# Binder variants against a PTS EIIB type-3 domain-containing protein

The target is a PTS EIIB type-3 domain-containing protein from Bacillota.

Target sequence: MAQLKIALFCSGGMSSSLAGANMQKVFDKEGKDVQVDAYDLGMVDEVGDEVDVIMLAPQISWDYDAVKKSFPDKKVIKLTMQEFGSMSGQVLIDRLTKEGIEYE

Starting minibinder sequence: SLYNALFEVLFVVYNKKTGNVLFFETYLIRGKELRERVERHLSKHEKMILSEIKEKEEEGDTAEVEELKNAGILVFIRRIN

In silico complex, binder last:
């Protein structure tokens, strides 16, 4: 069973590493084989092919359409202010479920 | 010197009509970059609000669109060292 890999991209704010860590804590407590890593905005071209899911923080000035075009085979999620601002690992994981993403 | 000082910069998105906070984010910025990076992050937050308005319009969420159209941005800056 392949591990699900999630990349969370941010604008360098203090909240992005906490959001990723909070997601990871929930997955670990539930015994799920999912890895969440947070990256600076400039790393998307380096990392995008290596992950299954790309999550974009709302402050990123990236054109969402441009990321989707660059990674057509990947799930690309643009987080809302409410979702990302919650800093809740569970809220962010619930967004994955809403998008139809499965993990074990 | 202020060039090397570390500043905590807080951006607050709020509903100008109600005063309710909708979103906030904090950055640590060196004094030599302070003006340029504050301007860039302000622009990013403005774009964020506009992007979310577009999405909520497409979803037909007229109440959320109204709230976001009332949004303002406050910037608070303090030196921490």
């Amino acid at each position: 069973m392949a591990q699900l890999k999630i990349a969370l991209f941010c604008s360098g704010g203090m909240s992005s590493s906490l959001a990723g860590a909070n997601m990871q804590k929930v997955f670990d407590k539930e015994g799920k084989d999912v890895q969440v890593d947070a990256y600076d905005l400039g790393m998307v071209d380096e990392v995008g092919d290596e992950v299954d899911v790309i999550m974009l923080a709302p402050q990123i000035s990236w054109d969402y359409d441009a990321v989707k075009k660059s990674f057509p085979d990947k799930k690309v999620i643009k987080l809302t202010m409410q979702e990302f601002g919650s800093m809740s690992g569970q809220v962010l994981i619930d967004r994955l479920t809403k998008e139809g993403i499965e993990y074990e | 010197s202020l060039y090397n000082a570390l500043f905590e910069v807080l951006f607050v998105v709020y509903n100008k009509k109600t005063g309710n906070v909708l979103f906030f984010e904090t950055y640590l910025i060196r004094g030599k970059e302070l003006r340029e990076r504050v301007e860039r992050h302000l622009s990013k937050h403005e774009k964020m609000i506009l992007s979310e308005i577009k999405e909520k319009e497409e979803e037909g969420d007229t109440a959320e669109v109204e709230e976001l159209k009332n949004a303002g941005i406050l910037v608070f800056i303090r030196r921490i060292n």

All structures and binding effects described here are computed, and only experiments could confirm them.

1. Glu64Arg reverses a charge in the binder's second helix, where Glu64 has no steady contact with the target. The mutation is predicted to yield a far looser binder than the starting design, which stays the running best. The variant cannot be placed on the target with confidence, and the contacts do not explain the loss.

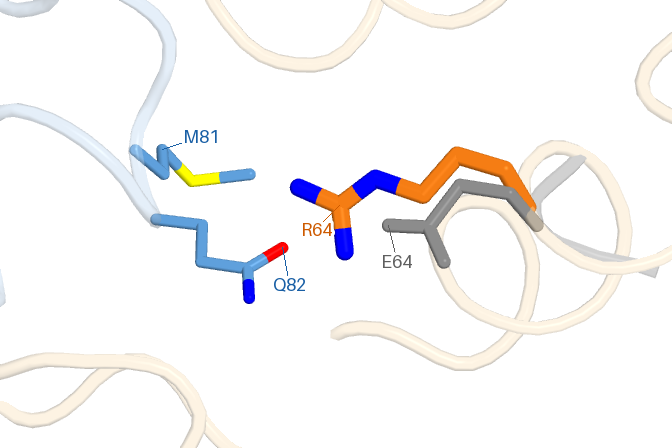
Glu64Arg, overlaid on the earlier design's pose near target Met81 and Gln82, with the old side chain in gray, the new one in orange and target residues in blue. Only one of the repeated predictions is pictured each time, with dashes for its possible hydrogen bonds; some don't hold up in repeat predictions, and the text doesn't count them.

2. Glu52Ser shortens a residue in the binder's first helix that rests against target Thr80 and Met81 and hydrogen-bonds to the Met81 backbone. The predicted effect on binding is unfavorable. No reliable pose emerges, and serine is probably too short to reach that backbone or cover the same surface.

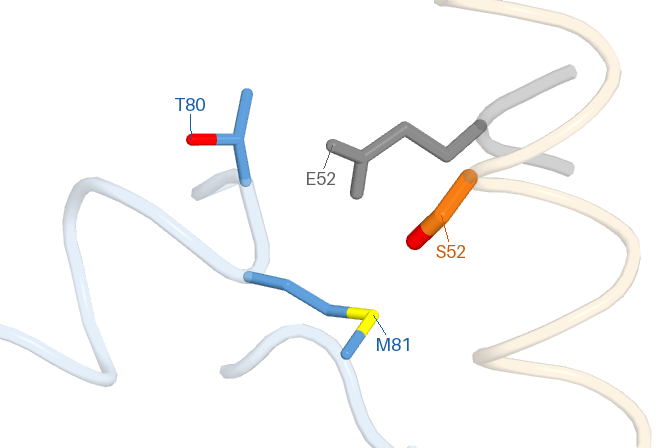
Glu52Ser beside target Thr80 and Met81.

3. Thr26Leu alters the binder's second strand, where Thr26 lies against target Met14 and shares a backbone-to-backbone hydrogen bond with it. In terms of predicted binding, this is a setback from the running best. The variant's placement is uncertain. Leucine has the same backbone groups, so the effect may be indirect, through how the side chain seats the strand.

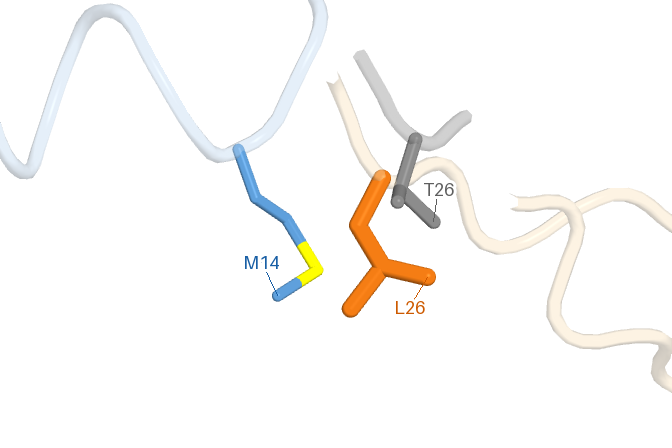
Thr26Leu beside target Met14.

4. Lys44Asp reverses a charge in the binder's first helix, where Lys44 only grazes target Ser11 and Gln59. Introducing it greatly increases predicted affinity, and the variant becomes the running best. Asp44 lies against target Trp62, and binder Tyr27 gains packing on target Ser11. No salt bridge appears, so the benefit may come from removing a long, positive side chain and letting the surfaces settle together.

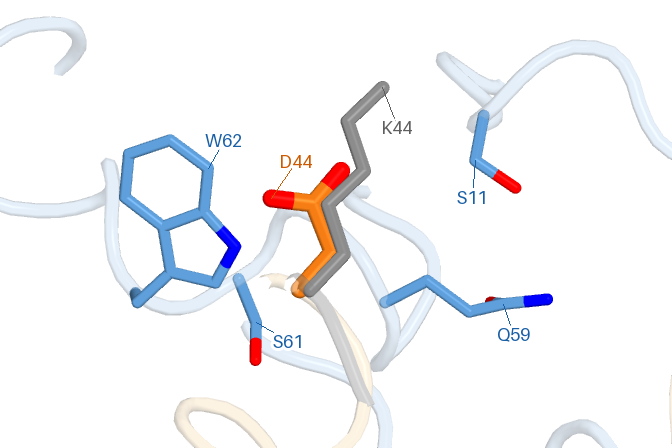
Lys44Asp with target Ser11, Gln59, Ser61 and Trp62.

5. This step combines Phe23Leu, Asp44Trp and Met48Ala. On the binder's second strand, Phe23 touches target Pro58, Gln59, Met81, Phe84 and Gly85. On its first helix, Asp44 touches target Trp62, and Met48 touches target Pro58, Gln59 and Met81. Together the mutations are predicted to yield a tighter binder, and all three are carried forward. Leu23 keeps target Gln59, Met81 and Phe84, Trp44 spans target Ser11, Ile60 and Trp62, and Ala48 keeps only target Gln59. Binder Ile49 now reaches target Met81, while binder Glu25 loses its hydrogen bond to target Gln59. Two smaller side chains may let the helix settle as the indole covers more surface, but this step cannot divide the credit.

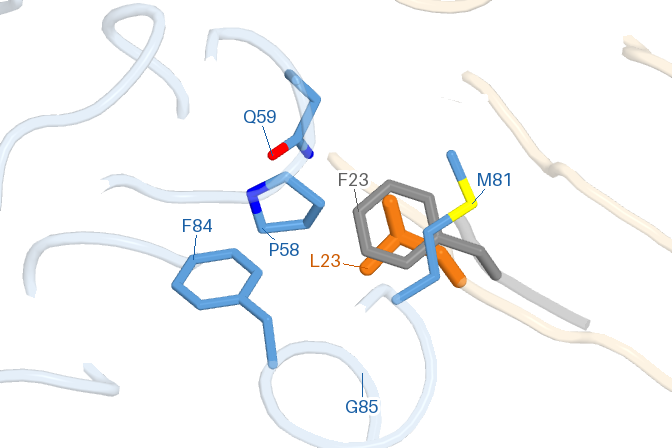
Phe23Leu with target Pro58, Gln59, Met81, Phe84 and Gly85.

6. Glu64Arg is now made in the new running best, where binder Glu64 still has no lasting target contact. The computed verdict on binding is unfavorable. Arg64 forms a hydrogen bond to target Gln82, so an added contact need not mean a better design. Ordering a long, flexible side chain may cost more than the bond returns, though the contacts leave the cause open.

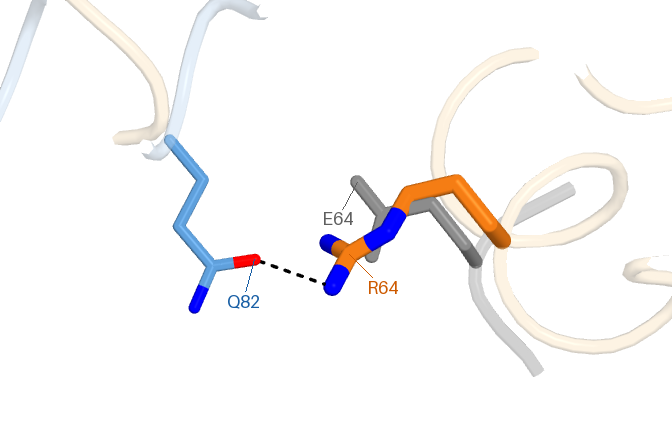
Glu64Arg beside target Gln82.

7. Leu23Phe restores the aromatic ring where binder Leu23 meets target Gln59, Met81 and Phe84. In modelled binding, it falls far behind the running best. Phe23 touches the same residues and adds target Pro58, so the ring probably fits less comfortably despite its reach. This isolates one mutation from step 5: alongside binder Trp44 and Ala48, leucine is strongly preferred.

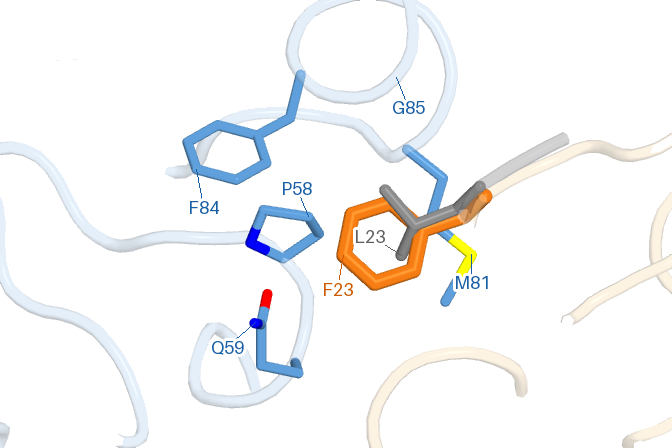
Leu23Phe with target Pro58, Gln59, Met81, Phe84 and Gly85.

8. Leu23Ser puts a small polar residue at the same binder position, facing target Gln59, Met81 and Phe84. Introducing it sharply decreases predicted affinity. The complex has no dependable pose, probably because serine cannot fill this largely hydrophobic patch. With step 7, this suggests a need for a medium-sized nonpolar side chain.

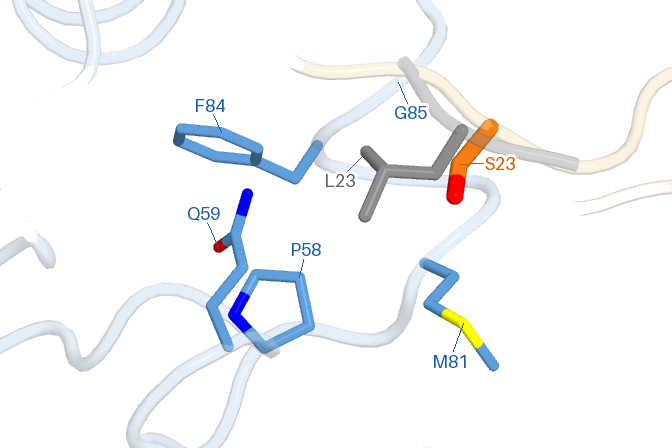
Leu23Ser with target Pro58, Gln59, Met81, Phe84 and Gly85.

9. Tyr27His changes a residue on the binder's second strand that hydrogen-bonds to target Ser11 and covers the target loop of Ser11, Gly12 and Gly13. It is predicted to yield a much looser binder. His27 still covers the loop but lacks the hydrogen bond. Binder Glu25 trades its bonds to the backbone of target Met14 and Ser15 for bonds to the target's Gly13 backbone and Gln59. The backbone of binder Phe24 gains a bond to target Ser15, and binder Leu23 leaves target Phe84. The shorter ring seems to let the whole strand shift.

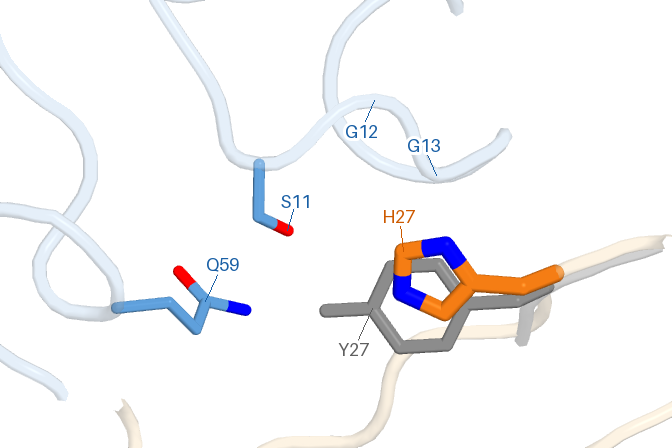
Tyr27His with target Ser11, Gly12, Gly13 and Gln59.

10. Ala48Gln lengthens a residue in the binder's first helix that touches only target Gln59. The predicted effect on binding is strongly unfavorable. No clear pose is found. The starting design accommodates methionine here, so glutamine may suffer from its polar amide, or from having less room now that binder Trp44 sits one turn away.

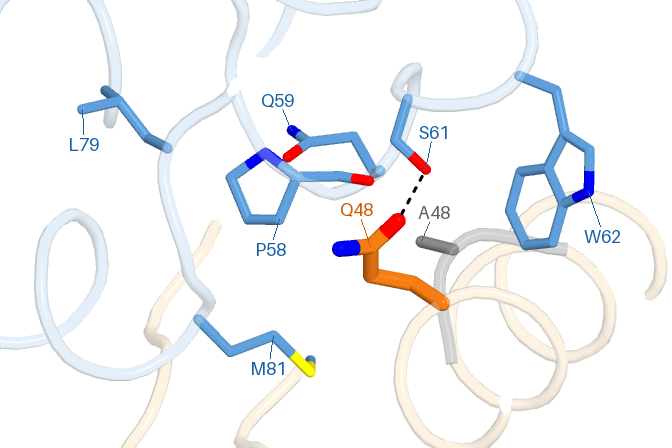
Ala48Gln with target Pro58, Gln59, Ser61, Trp62, Leu79 and Met81.

11. Thr26Ile removes the hydroxyl but keeps the branching of binder Thr26, which touches target Met14 and pairs with its backbone. For predicted binding, this is a large loss relative to the running best. The variant cannot be reliably positioned. Isoleucine generally suits strands, so threonine's compact, polar side chain may matter more here than strand preference.

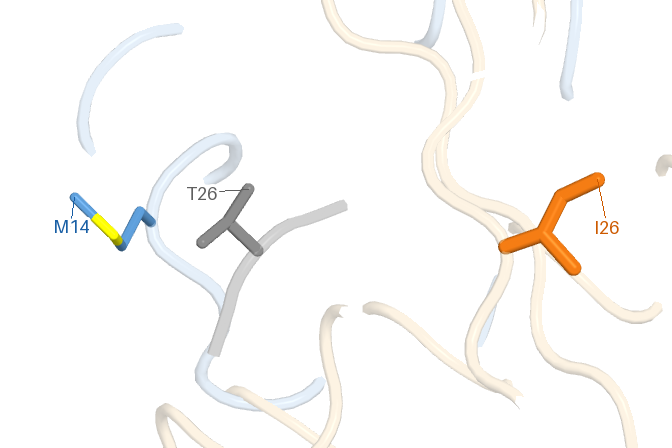
Thr26Ile, overlaid on the earlier design's pose beside target Met14.

12. Glu55Asp shortens an acidic residue in the binder's first helix that forms a salt bridge with target Lys78. Introducing it increases predicted affinity, and it joins the running best. Asp55 keeps the same salt bridge. With one less methylene, it may hold the charge in place at a smaller cost in flexibility, though the contacts themselves show no difference.

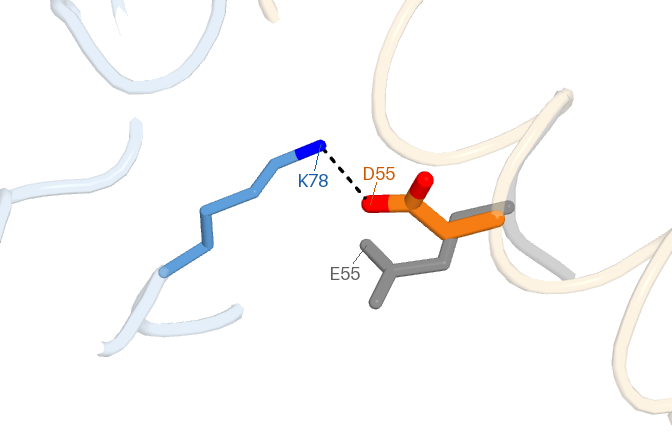
Glu55Asp beside target Lys78.

13. Tyr27Phe removes only the hydroxyl from binder Tyr27, which bonds to target Ser11 and lies across target Ser11 to Gly13. The result is a far looser predicted binder. Phe27 merely brushes target Gly13 and Met14. Binder Glu25 loses its hydrogen bonds to target Met14 and Ser15 and turns to target Ser11. The hydroxyl therefore appears to anchor the ring and help keep Glu25 with its usual partners.

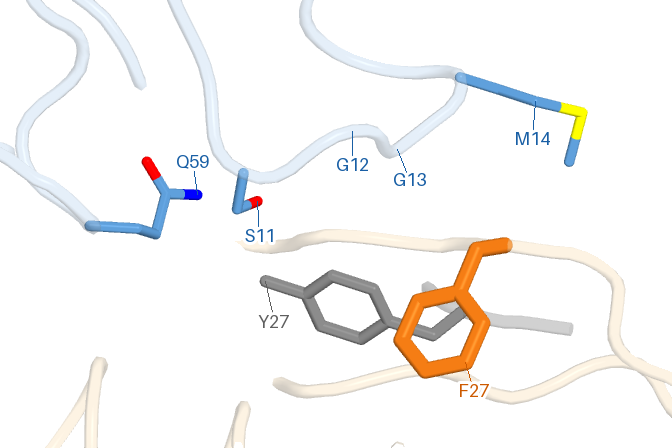
Tyr27Phe with target Ser11, Gly12, Gly13, Met14 and Gln59.

14. This step combines Leu22Glu, Ala48Met and Glu52Ile. Binder Leu22, on the second strand, skims target Met81 and Gln82, and binder Ala48 touches target Gln59. Binder Glu52 rests on target Thr80 and Met81 and bonds to the latter's backbone. The computed call on binding is strongly unfavorable. No trustworthy pose results. Isoleucine cannot make the side-chain hydrogen bond of Glu52, and methionine may crowd the interface, but no one mutation can be blamed.

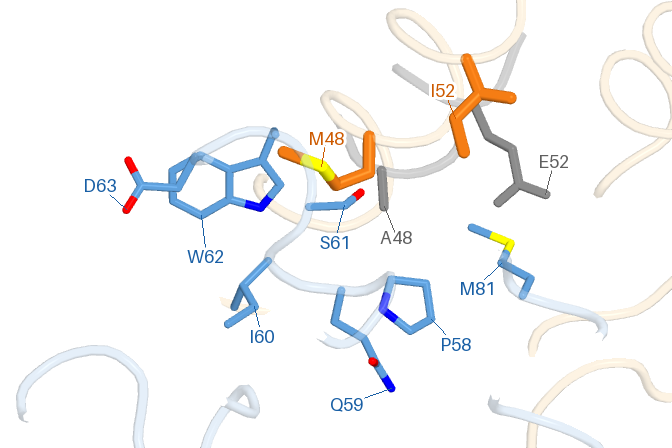
Ala48Met and Glu52Ile, overlaid on the earlier design's pose with target Pro58 to Asp63 and Met81.

15. Leu22Thr, Glu25Tyr and Thr26Trp all alter the binder's second strand. Leu22 lightly touches target Met81 and Gln82, and Thr26 pairs with target Met14. Glu25 lies against target Gly13 and Ser15, bonding to the target's Met14 and Ser15 backbone and Ser15 side chain. In predicted binding, the set is a major setback from the running best. Thr22 meets target Met81, and Trp26 keeps the backbone pairing while touching target Met14 and Ser15. Tyr25 bonds to target Ser11 and the Gly12 backbone and rests on target Gln59. Binder Leu23 loses target Pro58 and Gln59, and binder Tyr27 loses its packing on target Ser11. Removing a carboxylate suited to backbone NH groups is a plausible cause, though it is not tested alone.

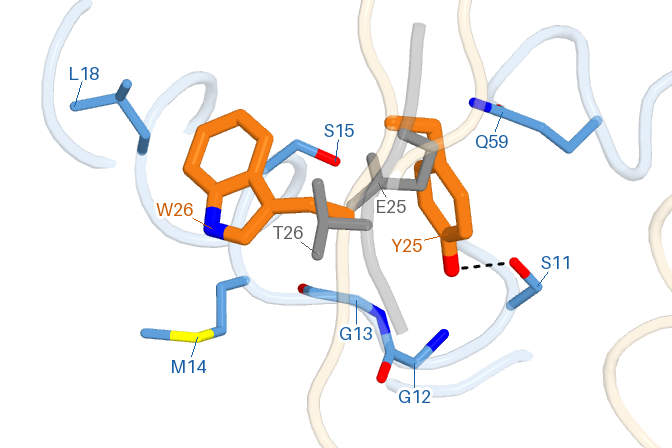
Glu25Tyr and Thr26Trp with target Ser11 to Ser15, Leu18 and Gln59.

16. Thr26Ile is now made in the binder carrying Asp55, where Thr26 has the same packing and backbone bond with target Met14. Introducing it greatly decreases expected affinity. As in step 11, the pose is unresolved, which suggests that the preference for threonine holds with either acid at binder position 55.

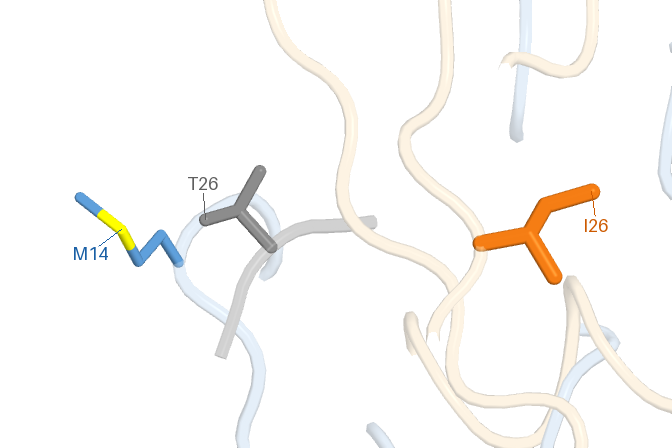
Thr26Ile next to target Met14, with the variant overlaid on the earlier design's pose.

17. Tyr27Thr puts a hydroxyl on a much shorter side chain where binder Tyr27 covers target Ser11 to Gly13 and bonds to Ser11. It is predicted to yield a much weaker binder. Thr27 hardly reaches target Gly12 and Gly13. Binder Glu25 again turns to target Ser11, giving up its packing on target Gly13 and its bonds to the target's Met14 and Ser15 backbone. A hydroxyl apparently helps only if it is held far enough out.

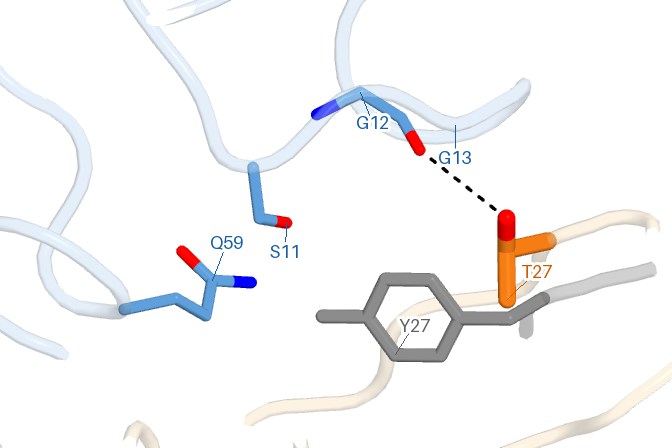
Tyr27Thr with target Ser11, Gly12, Gly13 and Gln59.

18. Tyr27Trp enlarges the binder ring that lies over target Ser11, Gly12 and Gly13. The modelled effect on binding is strongly unfavorable. Trp27 keeps both glycines but loses target Ser11. Binder Glu25 gains a bond to target Gln59, while binder Leu23 and Thr26 lose their packing on target Met81 and Met14, respectively. The indole probably displaces the strand without replacing the tyrosine's hydrogen bond.

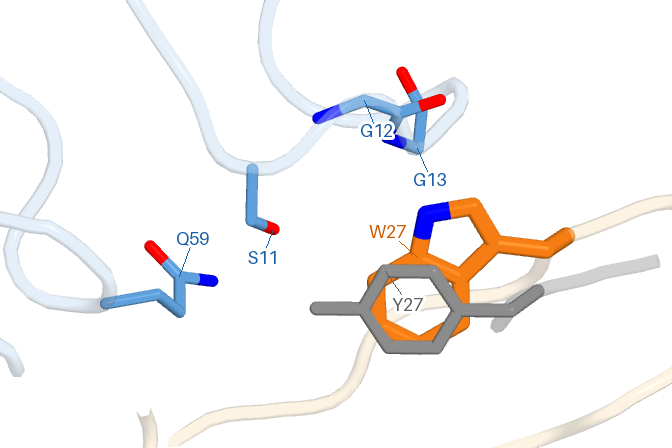
Tyr27Trp with target Ser11, Gly12, Gly13 and Gln59.

19. This step combines Leu22Ser, Tyr27Gln and Glu64Gln. In the binder, Leu22 skims target Met81 and Gln82, Tyr27 covers target Ser11 to Gly13 and bonds to Ser11, and Glu64 has no steady target partner. In predicted binding, the variant falls far short of the running best. Ser22 grazes target Met81, Gln82 and Gly85, Gln27 makes only faint contact with the loop, and Gln64 finds no partner. Binder Glu25 shifts just as in step 17. That resemblance points to the loss of tyrosine, although the other mutations may contribute.

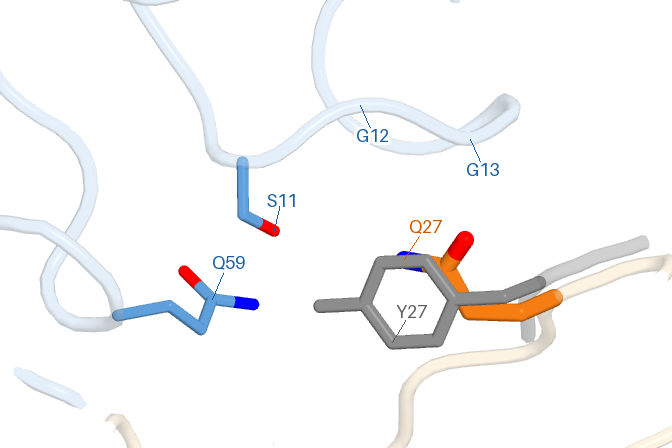
Tyr27Gln with target Ser11, Gly12, Gly13 and Gln59.

The best design overall is the one from step 12. It differs from the start by Phe23Leu, Lys44Trp, Met48Ala and Glu55Asp, and it is predicted to bind far better, with a confidently modelled interface.

Final sequence: SLYNALFEVLFVVYNKKTGNVLLFETYLIRGKELRERVERHLSWHEKAILSEIKDKEEEGDTAEVEELKNAGILVFIRRIN

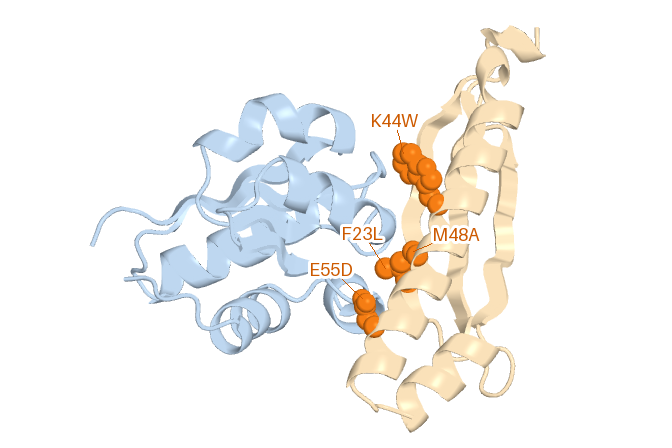
The whole final complex, with the target in pale blue, the binder in pale orange and the side chains that differ from the start as orange spheres.

The predictions favor a binder that lays its second strand along target Ser11 to Ser15. On that strand, Tyr27 supplies both a ring to cover the target's glycines and a hydroxyl to reach target Ser11, and every replacement tried fares far worse. Binder Glu25 offers a carboxylate to the backbone of target Met14 and Ser15, while binder Thr26 pairs with target Met14 and binder Leu28 rests against it. Binder position 23 does best with a medium-sized aliphatic side chain, leucine, against target Pro58, Gln59, Met81 and Phe84.

On the binder's first helix, the predictions favor a large aromatic Trp44 against target Ile60 and Trp62 together with a small Ala48 over target Gln59, although their separate shares are unknown. Two binder acids serve this face: Glu52 reaches the backbone of target Met81, and the shorter Asp55 pairs with target Lys78. Around them, binder His45 touches target Gln59, binder Ile49 touches target Met81, and binder Lys47 and Ser51 lie against target Trp62, with Ser51 also bonding to target Lys78.

In the binder, the predictions argue against phenylalanine or serine at 23, leucine or isoleucine at 26, replacing Tyr27, lysine at 44, glutamine at 48, serine at 52 and arginine at 64.